A valine flanked by a cysteine and a histidine marks the binding site on this target, the SprT protein of Salmonella paratyphi C. The binder is a 124-residue nanobody, and its framework and its CDR2 and CDR3 loops all meet that valine in the starting design. All structures and binding outcomes here are computed, not measured in a laboratory.

Target sequence: MKTPRLPIAIQQAVMRRLRENLAQANLKLDRHYPEPKLVYTQRGTSAGTAWLESYEIRLNPVLLLENIDTFIAEVVPHELAHLLVWKHFGRKAPHGKEWKWMMESVLGVPARRTHQFALQSVRRNTFPYHCQCQQNQLTVRRHNRVVRGEAVYRCVHCGEPLVAG

Starting nanobody: EVQVVESGGGLVQPGGSLRLSCAASGFTSGFSAVHIAWYRQAPGNQHERVAIILPGGRTIYRDSVKGRFTISRDNAKNTGYLQMNSLKSEDTAVYYCATDDKLPSPDFIELKYWGQGTQVTVSS

Predicted starting complex, target first:
């Protein structure tokens, strides 16, 4: 055994995070992407890797044990996003626009290449918008574009313009 | 800058078929990374979405066209398509292709670039 032993509780927390992220992505994308294999074989200074062809995530157990909460919150969705981009779009640049979109718009996690997530949370600087079928929150930037007449945002489900309120 | 041009409209009898094309150019991100929507407008009516195809291939159809219309894309030709079968008089409208050069949110999209439209007339 070349890796430190991981407590079962930590392994369970990792799998809960993975399954929550995957379920969120499948719901938002209207897809049924499978659960990837997850193993603790990553070594060195990398926190984790996503292996596209084998559809697996390899996590670094040493770094996980040193940074449990941050690692689970940030590294797990980071590696899952690579696999989801592969399934959803095919081969793309590893940290390109598709990966950033998957992280931020689908998984709700800041897109950082180095696994050093800023303390940016989803700020309460959002504005409510709605259509007949759903309610959405627009960022300040998107809201300002609407107010300036530079953008119209439309619901994916019903196709109607979103209206402030 | 992105440009889209519709073609393939015309006069057809009820029950007939047409295939509309949406030729697109000018994407900085590449055609495969964008969404293509078809809207239509009949005289006296508001624009309504007929279908949309998202990056990754998800499609959404208006209920009144499900089973009759098929949206598709050919990324090698930078072209979107709307195959319209079993056409009815109520399908008579100007059909517009719309897109944007940005990846959509899963929940909402922007449709910044619209073509000039192509007329579809279903009449006996």
């Amino acid at each position: 055994m070349k890796t430190p032993r991981l407590p079962i509780a930590i392994q369970q927390a990792v799998m809960r995070r993975l399954r929550e992220n995957l379920a969120q992505a499948n719901l938002k994308l209207d897809r049924h992407y499978p659960e990837p294999k997850l193993v603790y074989t990553q070594r060195g200074t990398s926190a984790g890797t996503a292996w596209l062809e084998s559809y697996e995530i390899r996590l670094n157990p040493v770094l996980l044990l040193e940074n449990i909460d941050t690692f689970i919150a940030e590294v797990v969705p980071h590696e899952l996003a690579h696999l989801l981009v592969w399934k959803h779009f095919g081969r793309k640049a590893p940290h390109g626009k598709e990966w950033k979109w998957m992280m931020e718009s689908v998984l709700g996690v800041p897109a950082r290449r180095t696994h050093q997530f800023a303390l940016q949370s989803v700020r309460r600087n959002t504005f409510p918008y709605h259509c007949q079928c759903q309610q959405n929150q627009l960022t300040v930037r998107r809201h300002n574009r609407v107010v300036r007449g530079e953008a119209v945002y439309r619901c994916v489900h019903c196709g109607e313009p979103l209206v402030a309120g | 800058e992105v440009q889209v041009v519709e073609s393939g409209g015309g006069l057809v009898q009820p029950g007939g078929s047409l295939r509309l094309s949406c030729a697109a150019s000018g994407f900085t991100s590449g055609f495969s990374a964008v969404h293509i929507a078809w809207y239509r407008q009949a005289p006296g009516n508001q624009h309504e979405r007929v279908a949309i195809i998202l990056p990754g291939g998800r499609t959404i159809y208006r209920d009144s066209v499900k089973g009759r219309f098929t949206i598709s894309r050919d990324n090698a030709k930078n072209t979107g398509y709307l195959q319209m079968n079993s056409l009815k008089s109520e399908d008579t409208a100007v059909y517009y292709c719309a897109t944007d050069d940005k990846l959509p949110s899963p929940d909402f999209i922007e449709l910044k670039y619209w073509g000039q439209g192509t007329q579809v007339t279903v009449s006996s």

Numbering is sequential along each chain and follows no antibody scheme. Every swap is made in the nanobody, on the best version so far, called the working design.

## Trial 1: Position 109

Problem: Is I109→V, in CDR3, likely to reinforce the interaction?

Solution: No, predicted binding stays about the same, and the swap is not kept. I109 lies against target R154, with a hydrogen bond between their backbones. The valine variant cannot be placed reliably, so its contacts are unknown.

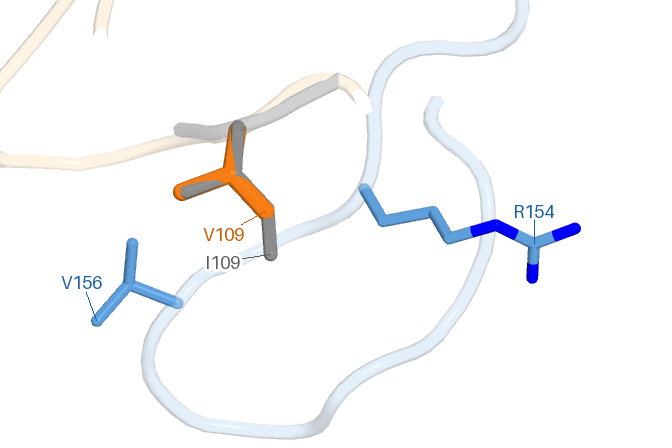
I109→V with target R154 and V156, the old binder overlaid on the new pose, showing the old side chain in gray, the new in orange and the target in blue. Throughout, dashed lines are the polar contacts of just the one model drawn; some don't hold up in repeat predictions, and the text doesn't count them.

## Trial 2: Position 106

Problem: Does P106→N, in CDR3, gain or lose affinity?

Solution: Neither; computed affinity is conserved, and proline stays. Proline rests against target K28, W101, S105 and V106, whereas asparagine hydrogen-bonds to target T70 in a shifted pose. The new contacts may offset those lost.

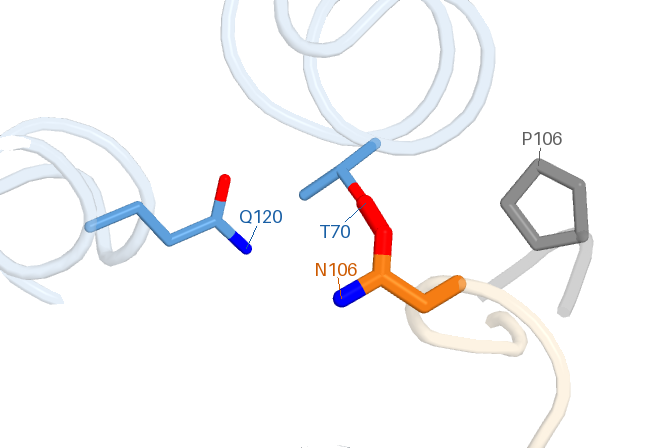
P106→N with target T70 and Q120.

## Trial 3: Position 110

Problem: Does the CDR3 variant E110→V hold the target more tightly?

Solution: Seemingly not; its modelled grip loosens, and the swap is dropped. E110 forms a salt bridge with target R145 and touches A151 and Y153. The variant has no dependable pose, but losing the charge that pairs with arginine is a plausible cause.

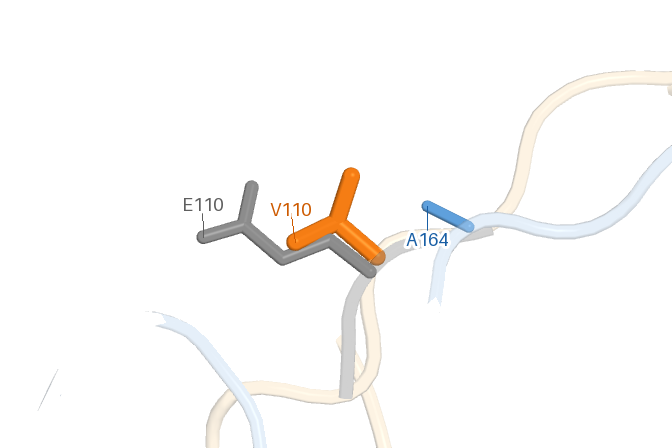
E110→V with target A164.

## Trial 4: Position 107

Problem: What is D107→W, in CDR3, likely to do to binding?

Solution: It is predicted to enhance it slightly, and it enters the working design. Aspartate's salt bridge with target K28 disappears, while the backbone hydrogen bonds to target Q134 and V156 remain. The broad indole ring may help by settling against Q134, although the pose also moves.

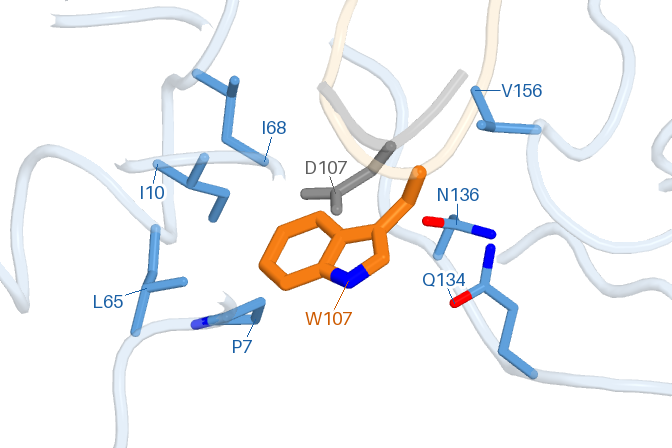
D107→W with target residues including Q134, N136 and V156.

## Trial 5: Position 108

Problem: Is F108→W, in CDR3, likely to reinforce the interaction?

Solution: No, it is predicted to leave it much as is, so F108 stays. Phenylalanine nestles among target N136, L138, R142, Y153 and L162. Tryptophan trades R142 for E66 in an altered pose and keeps the rest, suggesting that this patch accepts a larger ring without rewarding it.

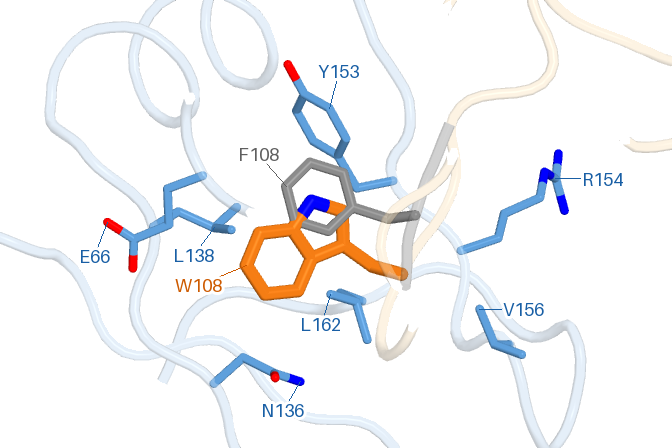
F108→W with target residues including E66, L138, Y153 and L162.

## Trial 6: CDR1 and CDR3

Problem: Does combining S29→F in CDR1 with W107→N, F108→Y and I109→V gain or lose affinity?

Solution: It loses predicted affinity and is set aside. Neither residue at 29 has a lasting target contact. N107 and V109 keep their backbone bonds but give up packing against target Q134 and V156, respectively. Y108 adds hydrogen bonds to target E53, R142 and the Q137 backbone. As the pose shifts, framework Y39 and R49 lose contacts with target G159. These losses may outweigh the new bonds, but no single swap can be blamed.

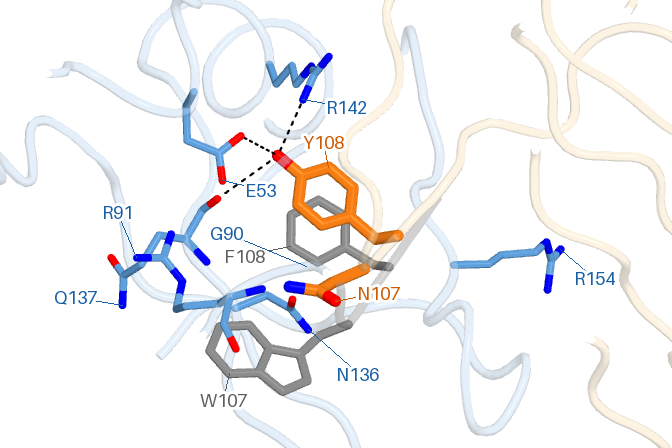
F108→Y and W107→N with target residues including E53, Q137 and R142.

## Trial 7: Positions 55 and 109

Problem: With P55→W in CDR2 and I109→Y, does the nanobody hold on more tightly?

Solution: Seemingly not; its computed grip stays similar, and neither swap is kept. P55 has no steady partner in the working design, whereas tryptophan reaches target K28, E104, G108 and V109 in a changed pose. Y109 keeps the backbone bond to target R154 and spreads across R154, C155 and V156. The added contacts do not explain the unchanged outcome.

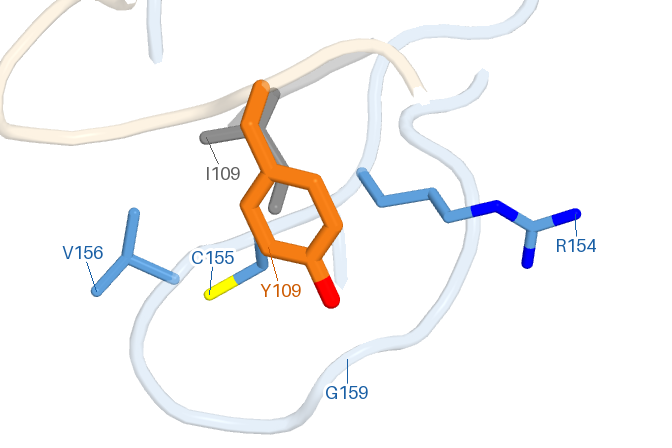
I109→Y with target R154, C155, V156 and G159.

## Trial 8: Positions 108 and 109

Problem: What are F108→Y and I109→V, as a pair, likely to do to binding?

Solution: Likely nothing much, by prediction, so the working design stands. Tyrosine keeps phenylalanine's packing and hydrogen-bonds to target R142, while the shorter valine loses touch with target V156. The decline in trial 6 therefore seems to involve S29→F, W107→N or both, at least in that combination.

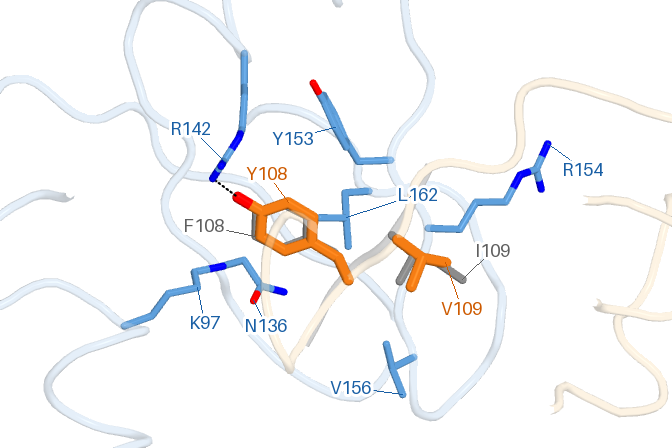
F108→Y and I109→V with target residues including R142, Y153, R154 and V156.

## Trial 9: Position 103

Problem: Is L103→Y, in CDR3, likely to reinforce the interaction?

Solution: No, modelled binding is left about as it is, and leucine stays. Leucine only grazes target D69, while tyrosine lies against target I10, L65 and I68. A ring suits such nonpolar neighbours, yet reaching them brings no evident benefit.

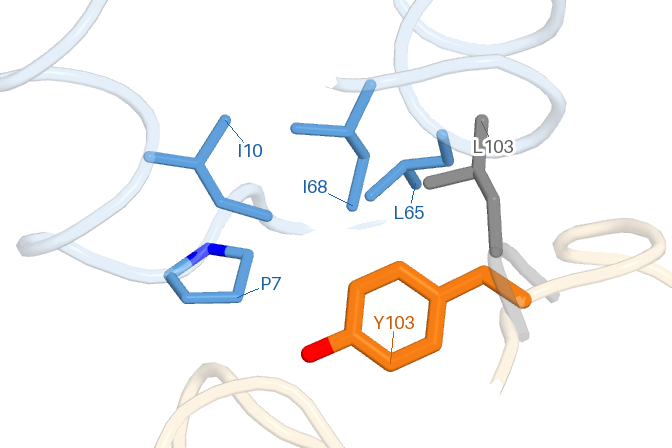
L103→Y with target P7, I10, L65 and I68.

## Trial 10: All three CDRs

Problem: Does combining H35→P in CDR1, I60→Y in CDR2, W107→N and I109→V gain or lose affinity?

Solution: It gains predicted affinity, and all four swaps carry forward. Position 35 has no stable target contact before or after. Y60 keeps isoleucine's contact with target V156 and extends to H157. N107 and V109 shed packing but remain backbone-paired with target V156 and R154, and in the shifted pose nanobody S105 hydrogen-bonds to target R142. The wider reach of Y60 may contribute, but no variant isolates it.

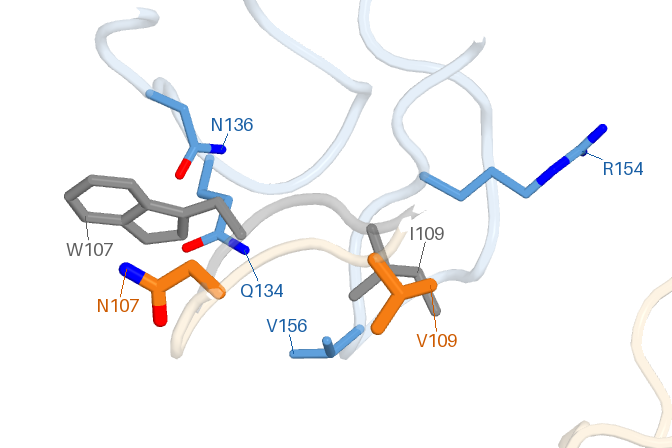
W107→N and I109→V with target Q134, N136, R154 and V156.

## Trial 11: Positions 54 and 106

Problem: With L54→F in CDR2 and P106→A, does the nanobody hold on more tightly?

Solution: Seemingly not; its predicted grip loosens greatly, and both swaps are dropped. Phenylalanine touches target V156 as leucine does. P106 merely brushes V156, whereas alanine meets target V39, T41 and R58 in a rearranged pose. Proline's rigidity may matter in this working design, though replacing it is harmless in trial 2, and the bulkier F54 could equally be responsible.

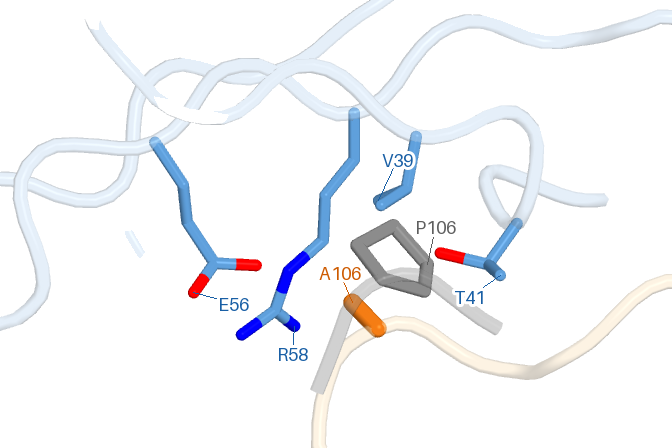
P106→A with target V39, T41, E56 and R58.

## Trial 12: Positions 103 and 109

Problem: What are L103→E and V109→M likely to do to binding?

Solution: They are expected to enhance it slightly, and both join the working design. Glutamate gives up leucine's contact with target W101 and finds no steady replacement. Methionine keeps the backbone bond to target R154, and its longer side chain reaches V156. That nonpolar contact looks suitable, but this trial cannot separate the two swaps.

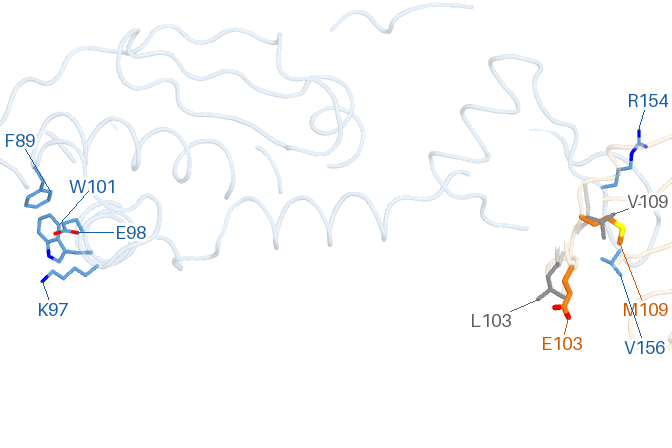
V109→M and L103→E with target residues including W101, R154 and V156.

## Trial 13: Position 111

Problem: Is L111→F, in CDR3, likely to reinforce the interaction?

Solution: No, it is predicted to undermine it, so leucine stays. Leucine skims target V152 and R154, while phenylalanine presses on R154. Meanwhile nanobody Y39 loses its hydrogen bond to target G159, and nanobody L54 leaves target V156. The ring seems to gain local contact at the expense of the wider fit.

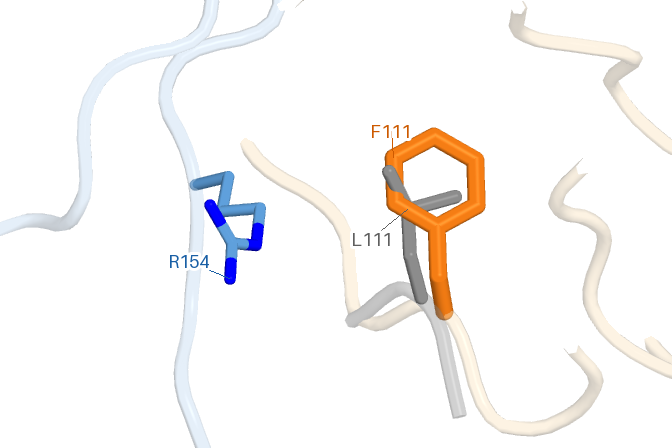
L111→F with target R154.

## Trial 14: CDR2 and CDR3

Problem: Does combining L54→Y, Y60→S, M109→I and L111→D gain or lose affinity?

Solution: It loses a great deal of computed affinity and is discarded. I109 keeps methionine's contacts, and D111 gains a backbone bond with target V152 and a salt bridge with R154. However, positions 54 and 60 disengage, and framework Y39 and R49 lose hydrogen bonds to the target backbone at G159, C155 and V156. Disturbing the contacts around this loop probably costs more than the salt bridge returns.

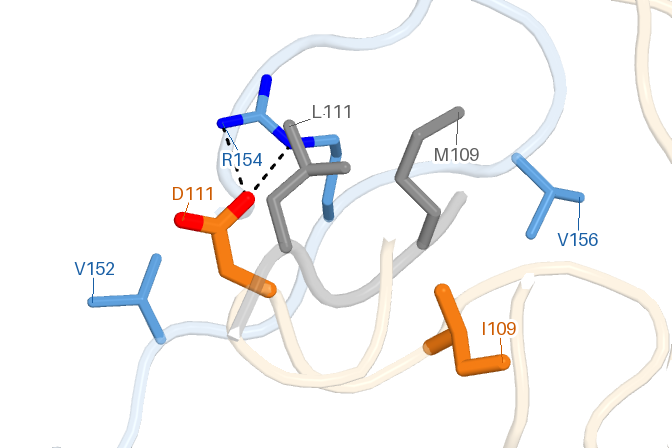
M109→I and L111→D with target V152, R154 and V156.

## Trial 15: Positions 52, 106, 108 and 110

Problem: With I52→V in CDR2, P106→L, F108→P and E110→Q, does the nanobody hold on more tightly?

Solution: Seemingly not; its modelled grip loosens sharply, and nothing is kept. No trustworthy pose emerges. In the working design, I52 and P106 scarcely reach target V156, whereas F108 fills the patch around target Y153 and E110 pairs with target R145. Removing both ring and charge is a likely cause, though each swap's share is unknown.

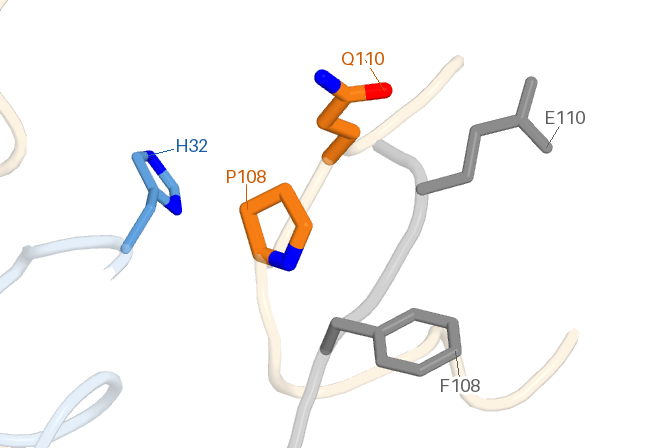
F108→P and E110→Q with target H32.

## Trial 16: Positions 107 and 109

Problem: What are N107→Y and M109→L likely to do to binding?

Solution: They are predicted to diminish it and are not adopted. Both positions keep their backbone bonds, and leucine still touches target V156, but tyrosine leans on target P94 instead of Q134. Elsewhere, nanobody Y39, R49 and L54 lose contacts with target G159, C155 and V156, respectively, which may explain the decline. Bulk at 107 is not a sufficient explanation, given tryptophan's result in trial 4.

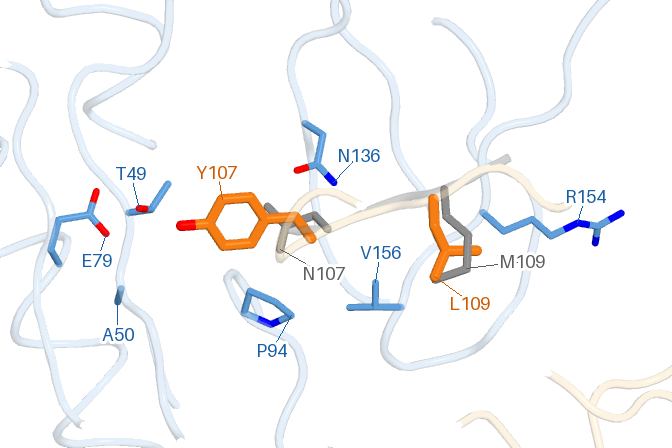
N107→Y and M109→L with target residues including P94, R154 and V156.

## Trial 17: Valine at 109

Problem: Is M109→V likely to reinforce the interaction?

Solution: No, predicted binding is left about as it is, and methionine stays. Valine keeps the backbone bond to target R154 but loses the contact with V156. That contact appears dispensable, so methionine alone cannot be credited with the slight gain in trial 12.

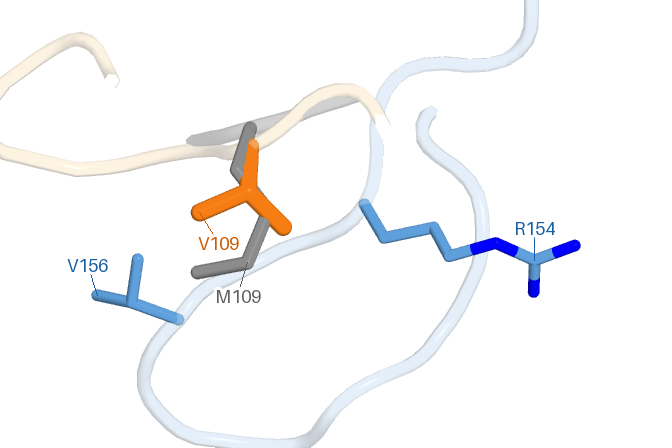
M109→V with target R154 and V156.

## Trial 18: Glutamine at 109

Problem: Does M109→Q gain or lose affinity?

Solution: It loses predicted affinity by a large margin and is rejected. The variant cannot be positioned with confidence, so contacts offer no direct explanation. Glutamine resembles methionine in size, which suggests that its polar amide is unwelcome where methionine meets target V156.

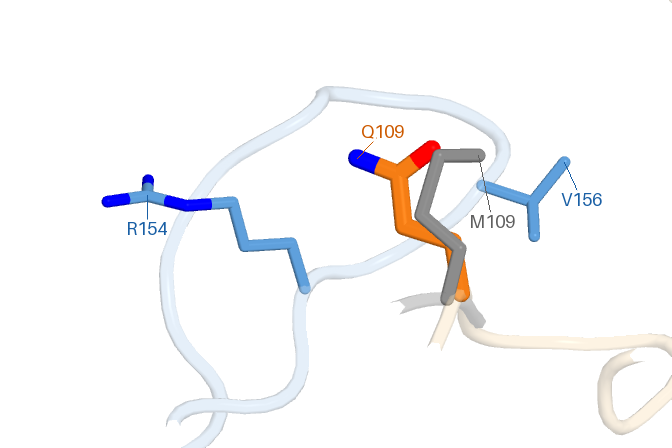
M109→Q with target R154 and V156.

## What the target wants

The best design overall comes from trial 12 and carries H35→P, I60→Y, L103→E, D107→N and I109→M relative to the start. It is predicted to bind far better than the starting nanobody, with moderate confidence in its modelled interface.

Final nanobody: EVQVVESGGGLVQPGGSLRLSCAASGFTSGFSAVPIAWYRQAPGNQHERVAIILPGGRTYYRDSVKGRFTISRDNAKNTGYLQMNSLKSEDTAVYYCATDDKEPSPNFMELKYWGQGTQVTVSS

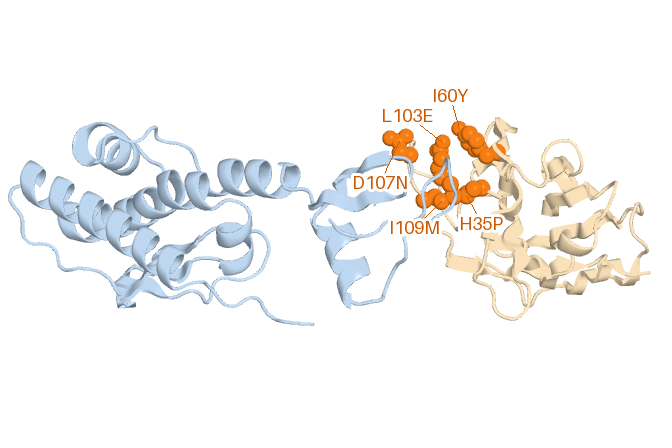
The whole final complex, with the target in pale blue, the nanobody in pale orange and the side chains that differ from the start as orange spheres.

The predictions favor a CDR3 whose backbone pairs with target V156 and R154 through positions 107 and 109. Several side chains serve at 107, while 109 tolerates largely nonpolar ones such as valine and methionine but fares badly with glutamine. They also favor an aromatic ring at 108, among target L138, Y153 and L162, and glutamate at 110, opposite target R145.

Around the target loop from C155 to G159, the favored arrangement has framework Y39 and R49 hydrogen-bonding to the backbone, leucine at 54 against target V156, and tyrosine at 60 covering V156 and H157. The predictions argue against phenylalanine at 111, against L54→F together with P106→A, and against combinations that pull the nanobody's contacts off this loop. Extra contacts elsewhere on the target bring no dependable predicted gain.